Substitutions in a nanobody against a bacterial cupin protein

The target is a bacterial cupin domain-containing protein: MAGYYVDIEKRTRENKNFREVLFTGQLIQLVVMSLKPGEEIGLETYVDTDQYISVEDGNGKAIVDEIVYELKPGSALVIPAGTEYNIINTSTTEALKLSTVYIPPDYAEGTIDRTKSEGIGYGRGPDN

The starting binder is a nanobody, numbered sequentially along its chain: EVQLVESGGGLVQAGGSLRLSCVASGITISGLKMAWYRQPPGNERDWVATILNDWTKYADSVKGRFTVSRDNAKNTLYLQMNSLEPEDTATYYCWDKTNRIWGQGTLVTVSS

The two are predicted to dock like this:
């Protein structure tokens, strides 16, 4: 296979699933997410996975170890493994569209979570 | 049905070593993200180590002392624990992150 190519901006904007895994490599995983108005990922910590999150459309905020960052198209965020964070869609009318890279992969290849409830707990370690 | 069964726990003196095993049945662990967690008495489960193919990562508290490994032919995940300390006392659990399946746990007690 000659790698994986996608128009990530377009694919991320068109995605309506809460989370959809686009590509799973040995050390890297490409994922798109869509948060409905007012929706949030929820407070979570990935103990063994670094994340790069890029905002492709919409507005929101990230809370990373209690520090608040404003999110807009073109924003990028790196969350090291073990860092507690949340992403919140602050719009009342528009979706927040994110592309995310996990290093290393965290989700099963080909995972599609249509809603947030389908995604709760799957992408993180045990809830206690 | 899918099961993960840990073994190898027991009582060991501080400074000693143990090797834990996690045997999987009903699934093939090759290519899966697998981890070890531990639950000290009266506390929540803490992450210990993760393995995905040849990639490994360790919690700071065990780095340099513990080694996670896998034998795909035996469908078994291992945790080699060296230089054990009393604070390593816990029930150790095997975790299949990909399928979200826990083992039953094996108790490790480290005496001073």

The site is made of target loops, where the acidic D48 and D106 lie alongside nonpolar surfaces from L27, V47, P104, P105 and P126. The binder meets them with all three CDRs and the framework residues Y37, W47 and W102. All structures here are predicted, and every verdict on binding is computed from them rather than measured. Each variant is made from the working design, the best so far, and compared with it.

We begin with K97→E in CDR3. The binder's lysine forms a salt bridge with target D106 and hydrogen bonds to the backbone of target Y122 and R124. In this model, the substitution appears to leave the binder far worse at binding. No reliable pose emerges, probably because a carboxylate beside D106 brings repulsion.

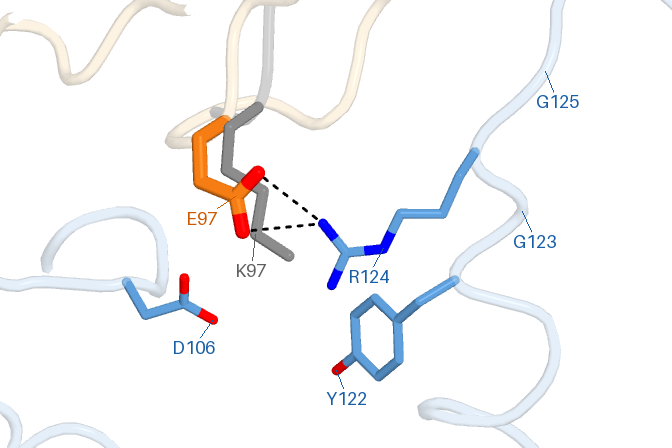
K97→E near target D106, Y122 and R124, with the old side chain gray, the new one orange and target residues blue. Only one of the repeated predictions is pictured each time, with dashes for its possible hydrogen bonds; the text follows the consensus of the predictions, so the two can differ.

Next is L52→H in CDR2, where the leucine rests against target P104 and P105. The thing to know is that it greatly weakens the predicted interaction. The model cannot place the binder with confidence, suggesting that a polar ring suits these prolines poorly.

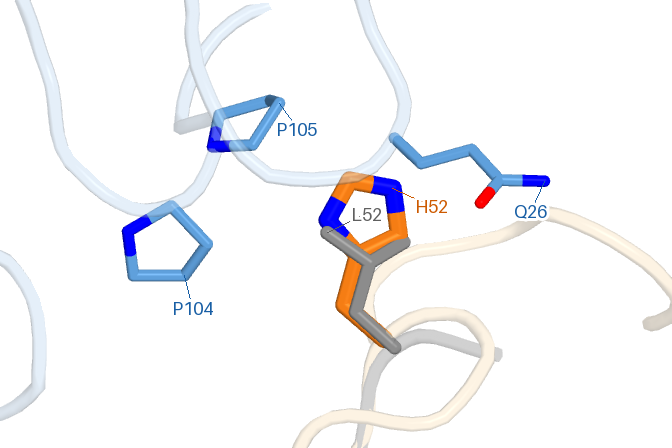
L52→H near target P104 and P105.

One variant combines T50→D, L52→I and T98→I. In CDR2, T50 hydrogen bonds to and packs against target D48, and L52 covers the proline pair; in CDR3, T98 touches target A108. Predicted affinity worsens sharply, and the pose becomes uncertain. An aspartate facing D48 is a plausible cause, but the three effects cannot be separated.

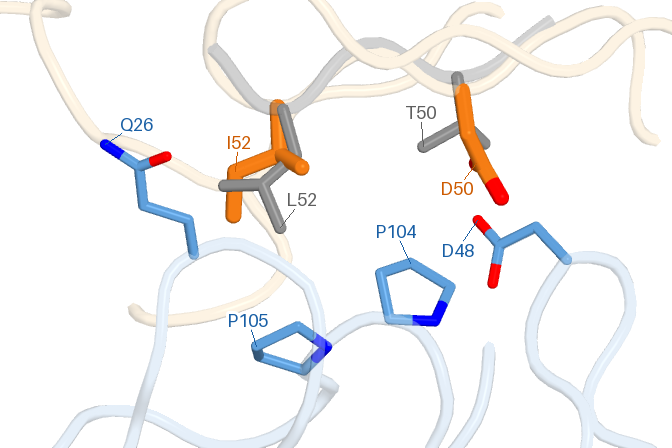
L52→I and T50→D near target D48, P104 and P105.

W55→F shrinks a CDR2 aromatic residue that lies against target L27, D48 and P104. In this model, the binder appears no better or worse at binding. Phenylalanine keeps only the P104 contact, so the extra reach of tryptophan seems to add little. The working design keeps W55.

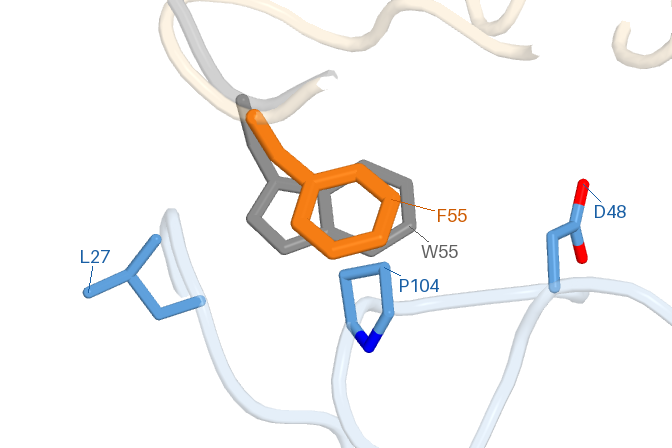
W55→F near target L27, D48 and P104.

T50→R puts a long, positive side chain in place of the threonine that hydrogen bonds to target D48. It greatly weakens the predicted interaction, leaving no dependable pose. Opposite charges look attractive on paper, but arginine may be too large for this spot.

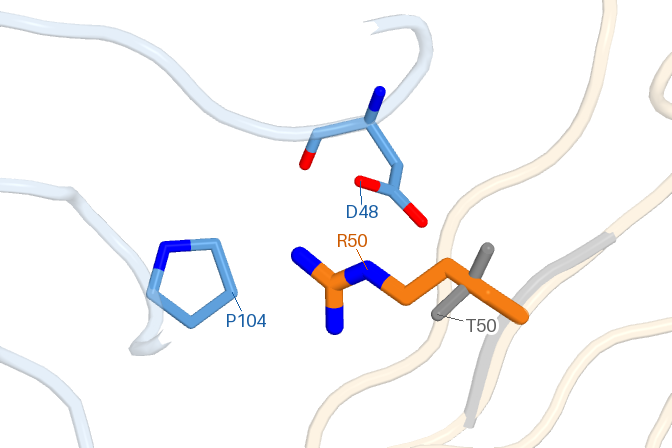
T50→R near target D48 and P104.

W95→D replaces a CDR3 ring that packs against target P126. Predicted affinity is maintained. The aspartate makes no lasting target contact, but binder Y37 gains a hydrogen bond to target D127, and binder K97 moves its salt bridge from D106 to D48. These shifts may offset the lost packing. The substitution is not carried forward.

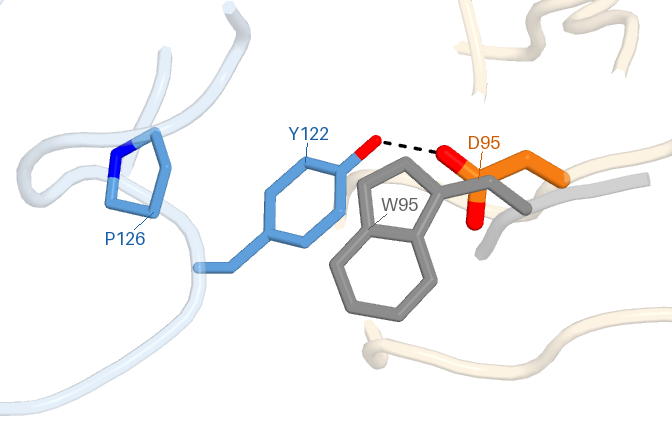
W95→D near target Y122 and P126.

K97→H changes the lysine that pairs with target D106 and reaches the Y122 and R124 backbone. In this model, it appears to leave the binder better at binding. Histidine gives up those contacts to pack against D106 and hydrogen bond to both its side chain and its backbone. Taken with the glutamate result, this suggests that the position needs a close-fitting partner for D106, which need not carry a full positive charge. H97 joins the working design.

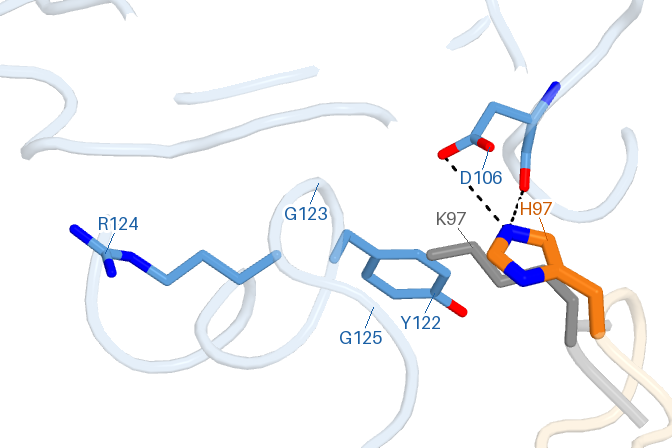
K97→H near target D106, Y122 and R124.

T50→K offers target D48 a flexible amine in place of the threonine's hydrogen-bonding hydroxyl. The predicted interaction becomes much weaker, with no trustworthy pose. As with arginine, the likely trouble is fitting a long side chain where a short one sat.

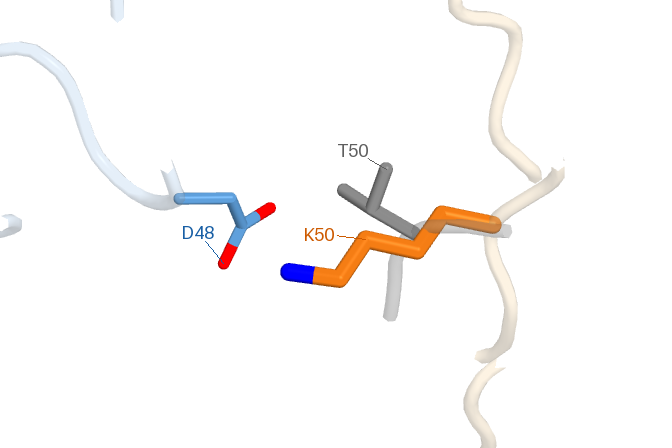
T50→K near target D48.

W55→F is now made alongside H97, again replacing the ring that touches target L27, D48 and P104. Predicted affinity holds steady. F55 contacts just P104, while binder H97 adds a hydrogen bond to the target's G123 backbone and packs against R124. Either ring seems adequate, and W55 stays.

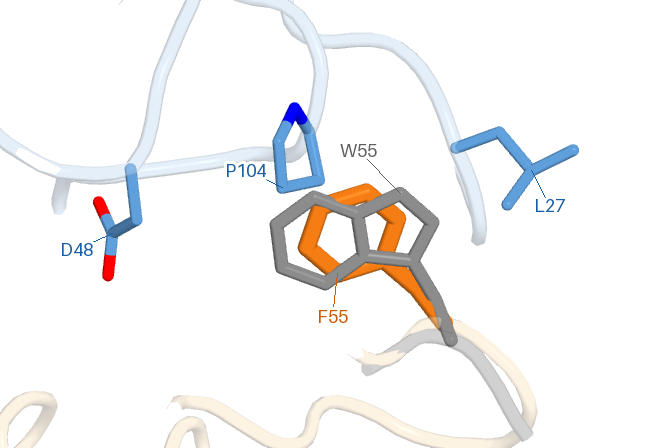
W55→F near target L27, D48 and P104.

Another variant combines K33→L, T50→I and L52→M. The binder's K33, in CDR1, forms salt bridges with target D48 and D106 and hydrogen bonds to T49 and the P105 backbone. T50 also bonds to D48, and L52 lies on the prolines. The modelled binder appears far worse at binding and has no well-defined pose. Stripping polar partners from the aspartates could explain this, though no single substitution can be blamed.

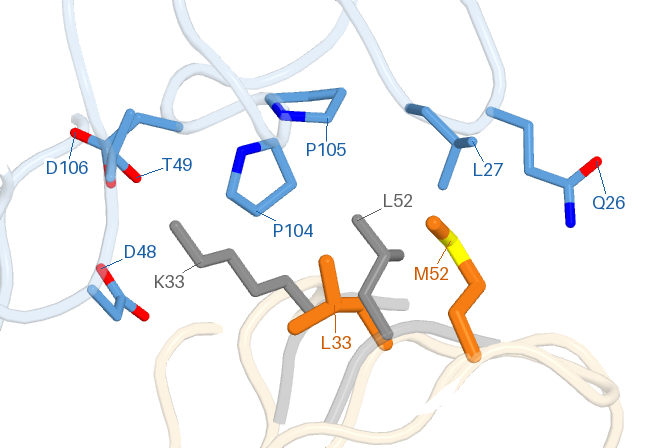
K33→L and L52→M near target D48, T49, P104, P105 and D106.

T50→E places an acid where the threonine hydrogen bonds to target D48. It greatly weakens the predicted interaction, and the binder's placement is unresolved. Repulsion may contribute, but since positive residues also fare badly, the broader lesson seems to be that this position favors threonine's small size and hydroxyl.

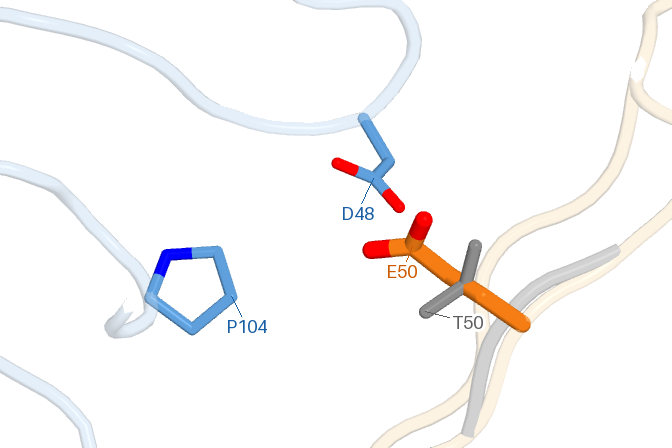
T50→E near target D48 and P104.

K57→N shortens a CDR2 lysine that packs against target D48. Predicted affinity drops steeply, and no convincing pose remains. That packing alone hardly explains so large an effect; the lysine's charge may also help near this acidic loop.

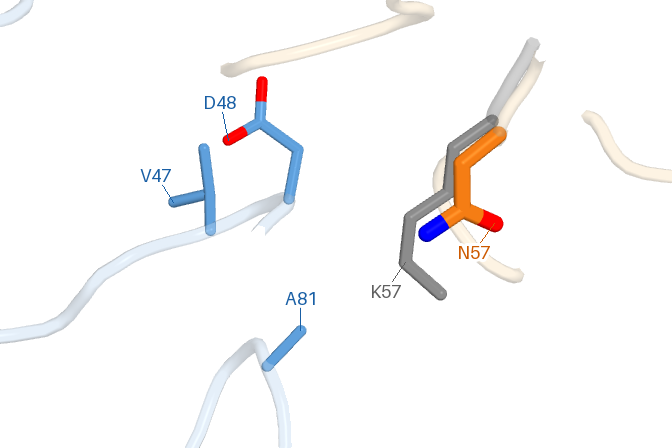
K57→N near target V47, D48 and A81.

K33→I replaces only the lysine that links target D48, D106, T49 and the P105 backbone. In this model, it appears to leave the binder far worse at binding, without a reliable pose. Isoleucine can form neither salt bridges nor side-chain hydrogen bonds, so it probably leaves this polar cluster unsatisfied.

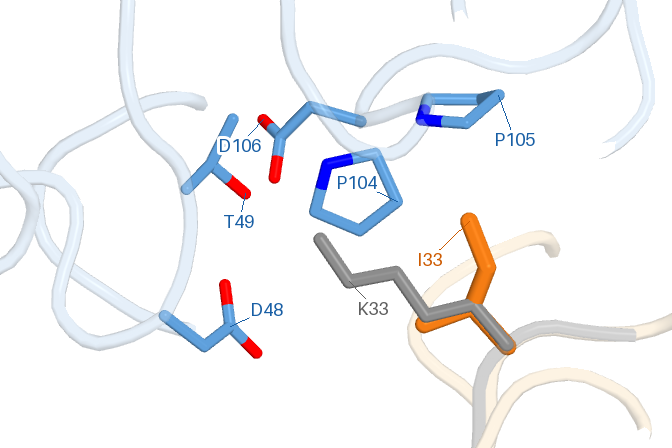
K33→I near target D48, T49, P105 and D106.

Next come D54→S, W55→F and T98→F together. In the working design, neither D54 in CDR2 nor T98 holds a steady target contact, while W55 touches L27, D48 and P104. The combination strengthens the predicted interaction. S54 grazes target L27, F55 rests on P104, and F98 lies along P105, D106, Y107 and A108. Binder N53 also gains a hydrogen bond to the target's Q26 backbone. The new packing at 98 is a candidate explanation, though this variant cannot assign credit. All three substitutions enter the working design.

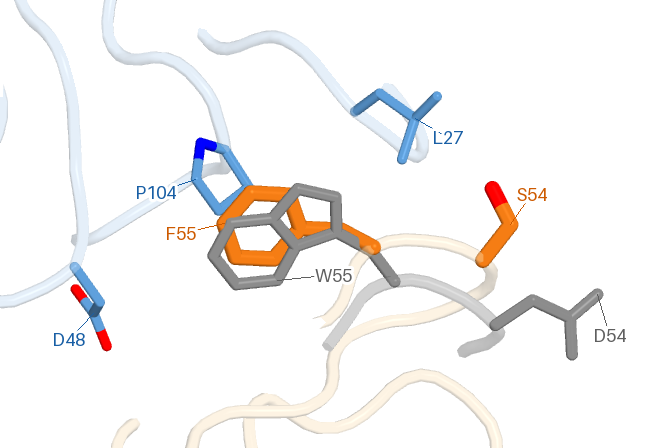
W55→F and D54→S near target L27, D48 and P104.

F98→T restores threonine in place of the ring that covers target P105 through A108. Predicted affinity worsens. Threonine makes no persistent contact, which isolates a contribution from F98, probably because its broad ring reaches a surface the small residue cannot. F98 is retained.

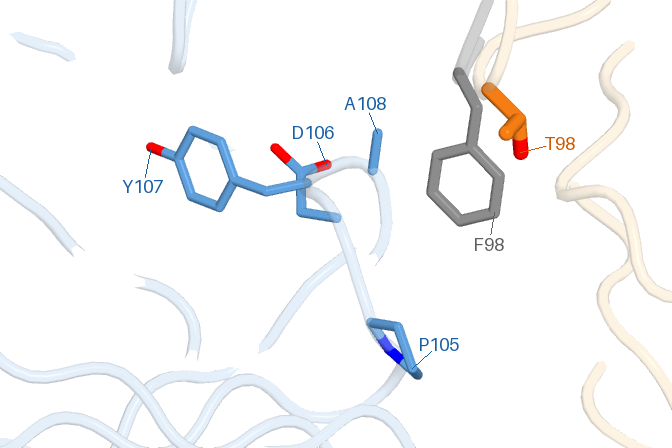
F98→T near target P105, D106, Y107 and A108.

N53→Y changes the CDR2 asparagine that packs against target Q26 and hydrogen bonds to its backbone. In this model, the binder appears better at binding. Tyrosine loses the hydrogen bond but still packs against Q26, and its larger surface may more than repay the loss. Y53 is carried forward.

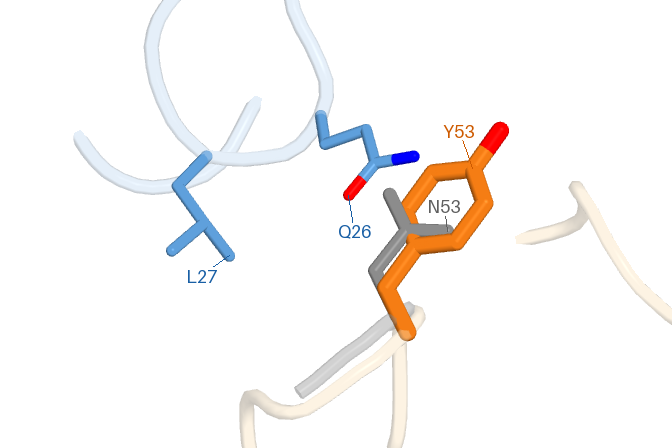
N53→Y near target Q26 and L27.

L32→N alters a CDR1 residue with no steady target contact. It leaves the predicted interaction essentially alone. Asparagine does not engage the target either, which probably explains the indifference. The working design keeps L32.

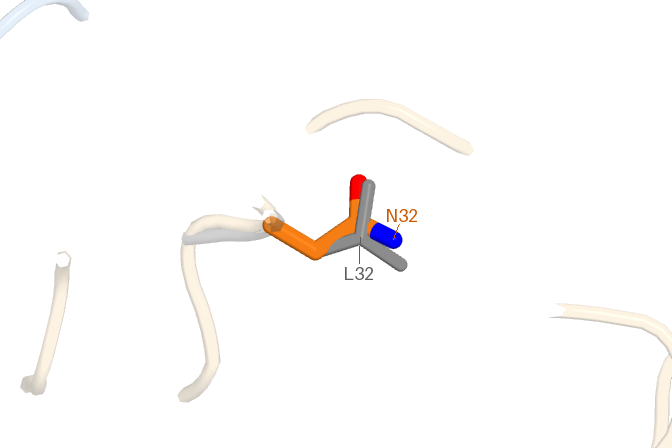
L32→N, with no target residue close enough to be drawn.

Y53→P replaces the ring that lies against target Q26. Predicted affinity worsens. Proline makes no lasting contact, and binder F98 loses its packing on target P105, although binder R100 gains a hydrogen bond to the target's I120 backbone. Proline probably lacks the reach for Q26 and may also distort CDR2. Y53 stays.

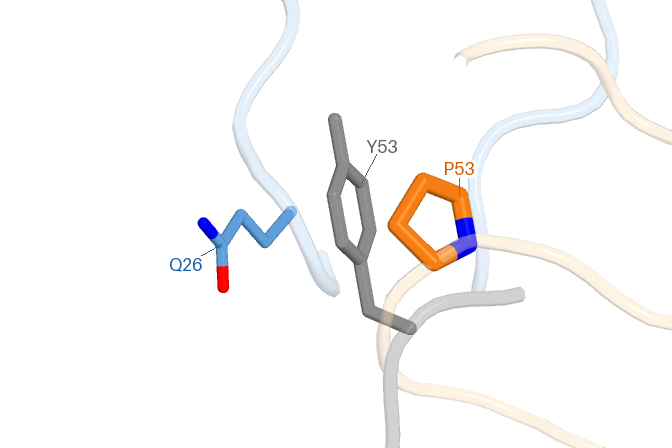
Y53→P near target Q26.

L52→G, F55→L and K57→S together change the CDR2 residues that touch target P105, P104 and D48, respectively. In this model, they appear to leave the binder far worse at binding, and no credible pose is found. Trimming all three probably removes much of the loop's contact surface, but their shares are unknown.

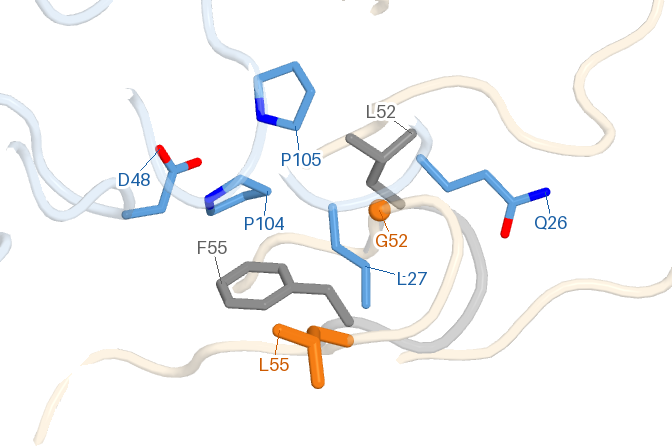
F55→L and L52→G near target D48, P104 and P105.

The best design carries N53→Y, D54→S, W55→F, K97→H and T98→F. Its modelled interface is confident, and it is predicted to bind far better than the starting nanobody: EVQLVESGGGLVQAGGSLRLSCVASGITISGLKMAWYRQPPGNERDWVATILYSFTKYADSVKGRFTVSRDNAKNTLYLQMNSLEPEDTATYYCWDHFNRIWGQGTLVTVSS

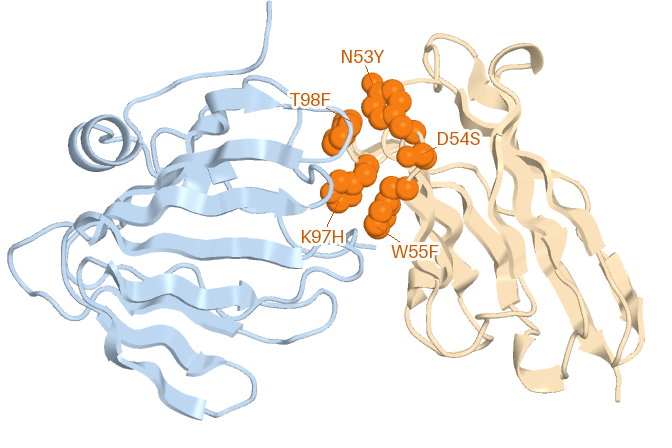
The final complex, with the target pale blue, the binder pale orange and side chains that differ from the start as orange spheres.

For this target, the predictions favor a binder that gives the two aspartates well-fitted partners. Lysine at binder position 33 bridges target D48 and D106, threonine at 50 and lysine at 57 sit against D48, and histidine at 97 hydrogen bonds to D106. Around that polar center, they favor nonpolar and aromatic packing: leucine at 52 on P105, tyrosine at 53 on Q26, phenylalanine or tryptophan at 55 on P104, and phenylalanine at 98 along P105 through A108. Binder W47 covers target V47 and D48, while Y37, W95 and W102 gather on P126, although position 95 tolerates aspartate. The predictions argue against an aliphatic residue at 33, long charged residues of either sign at 50, histidine at 52, proline at 53, asparagine at 57, glutamate at 97 and a return to threonine at 98.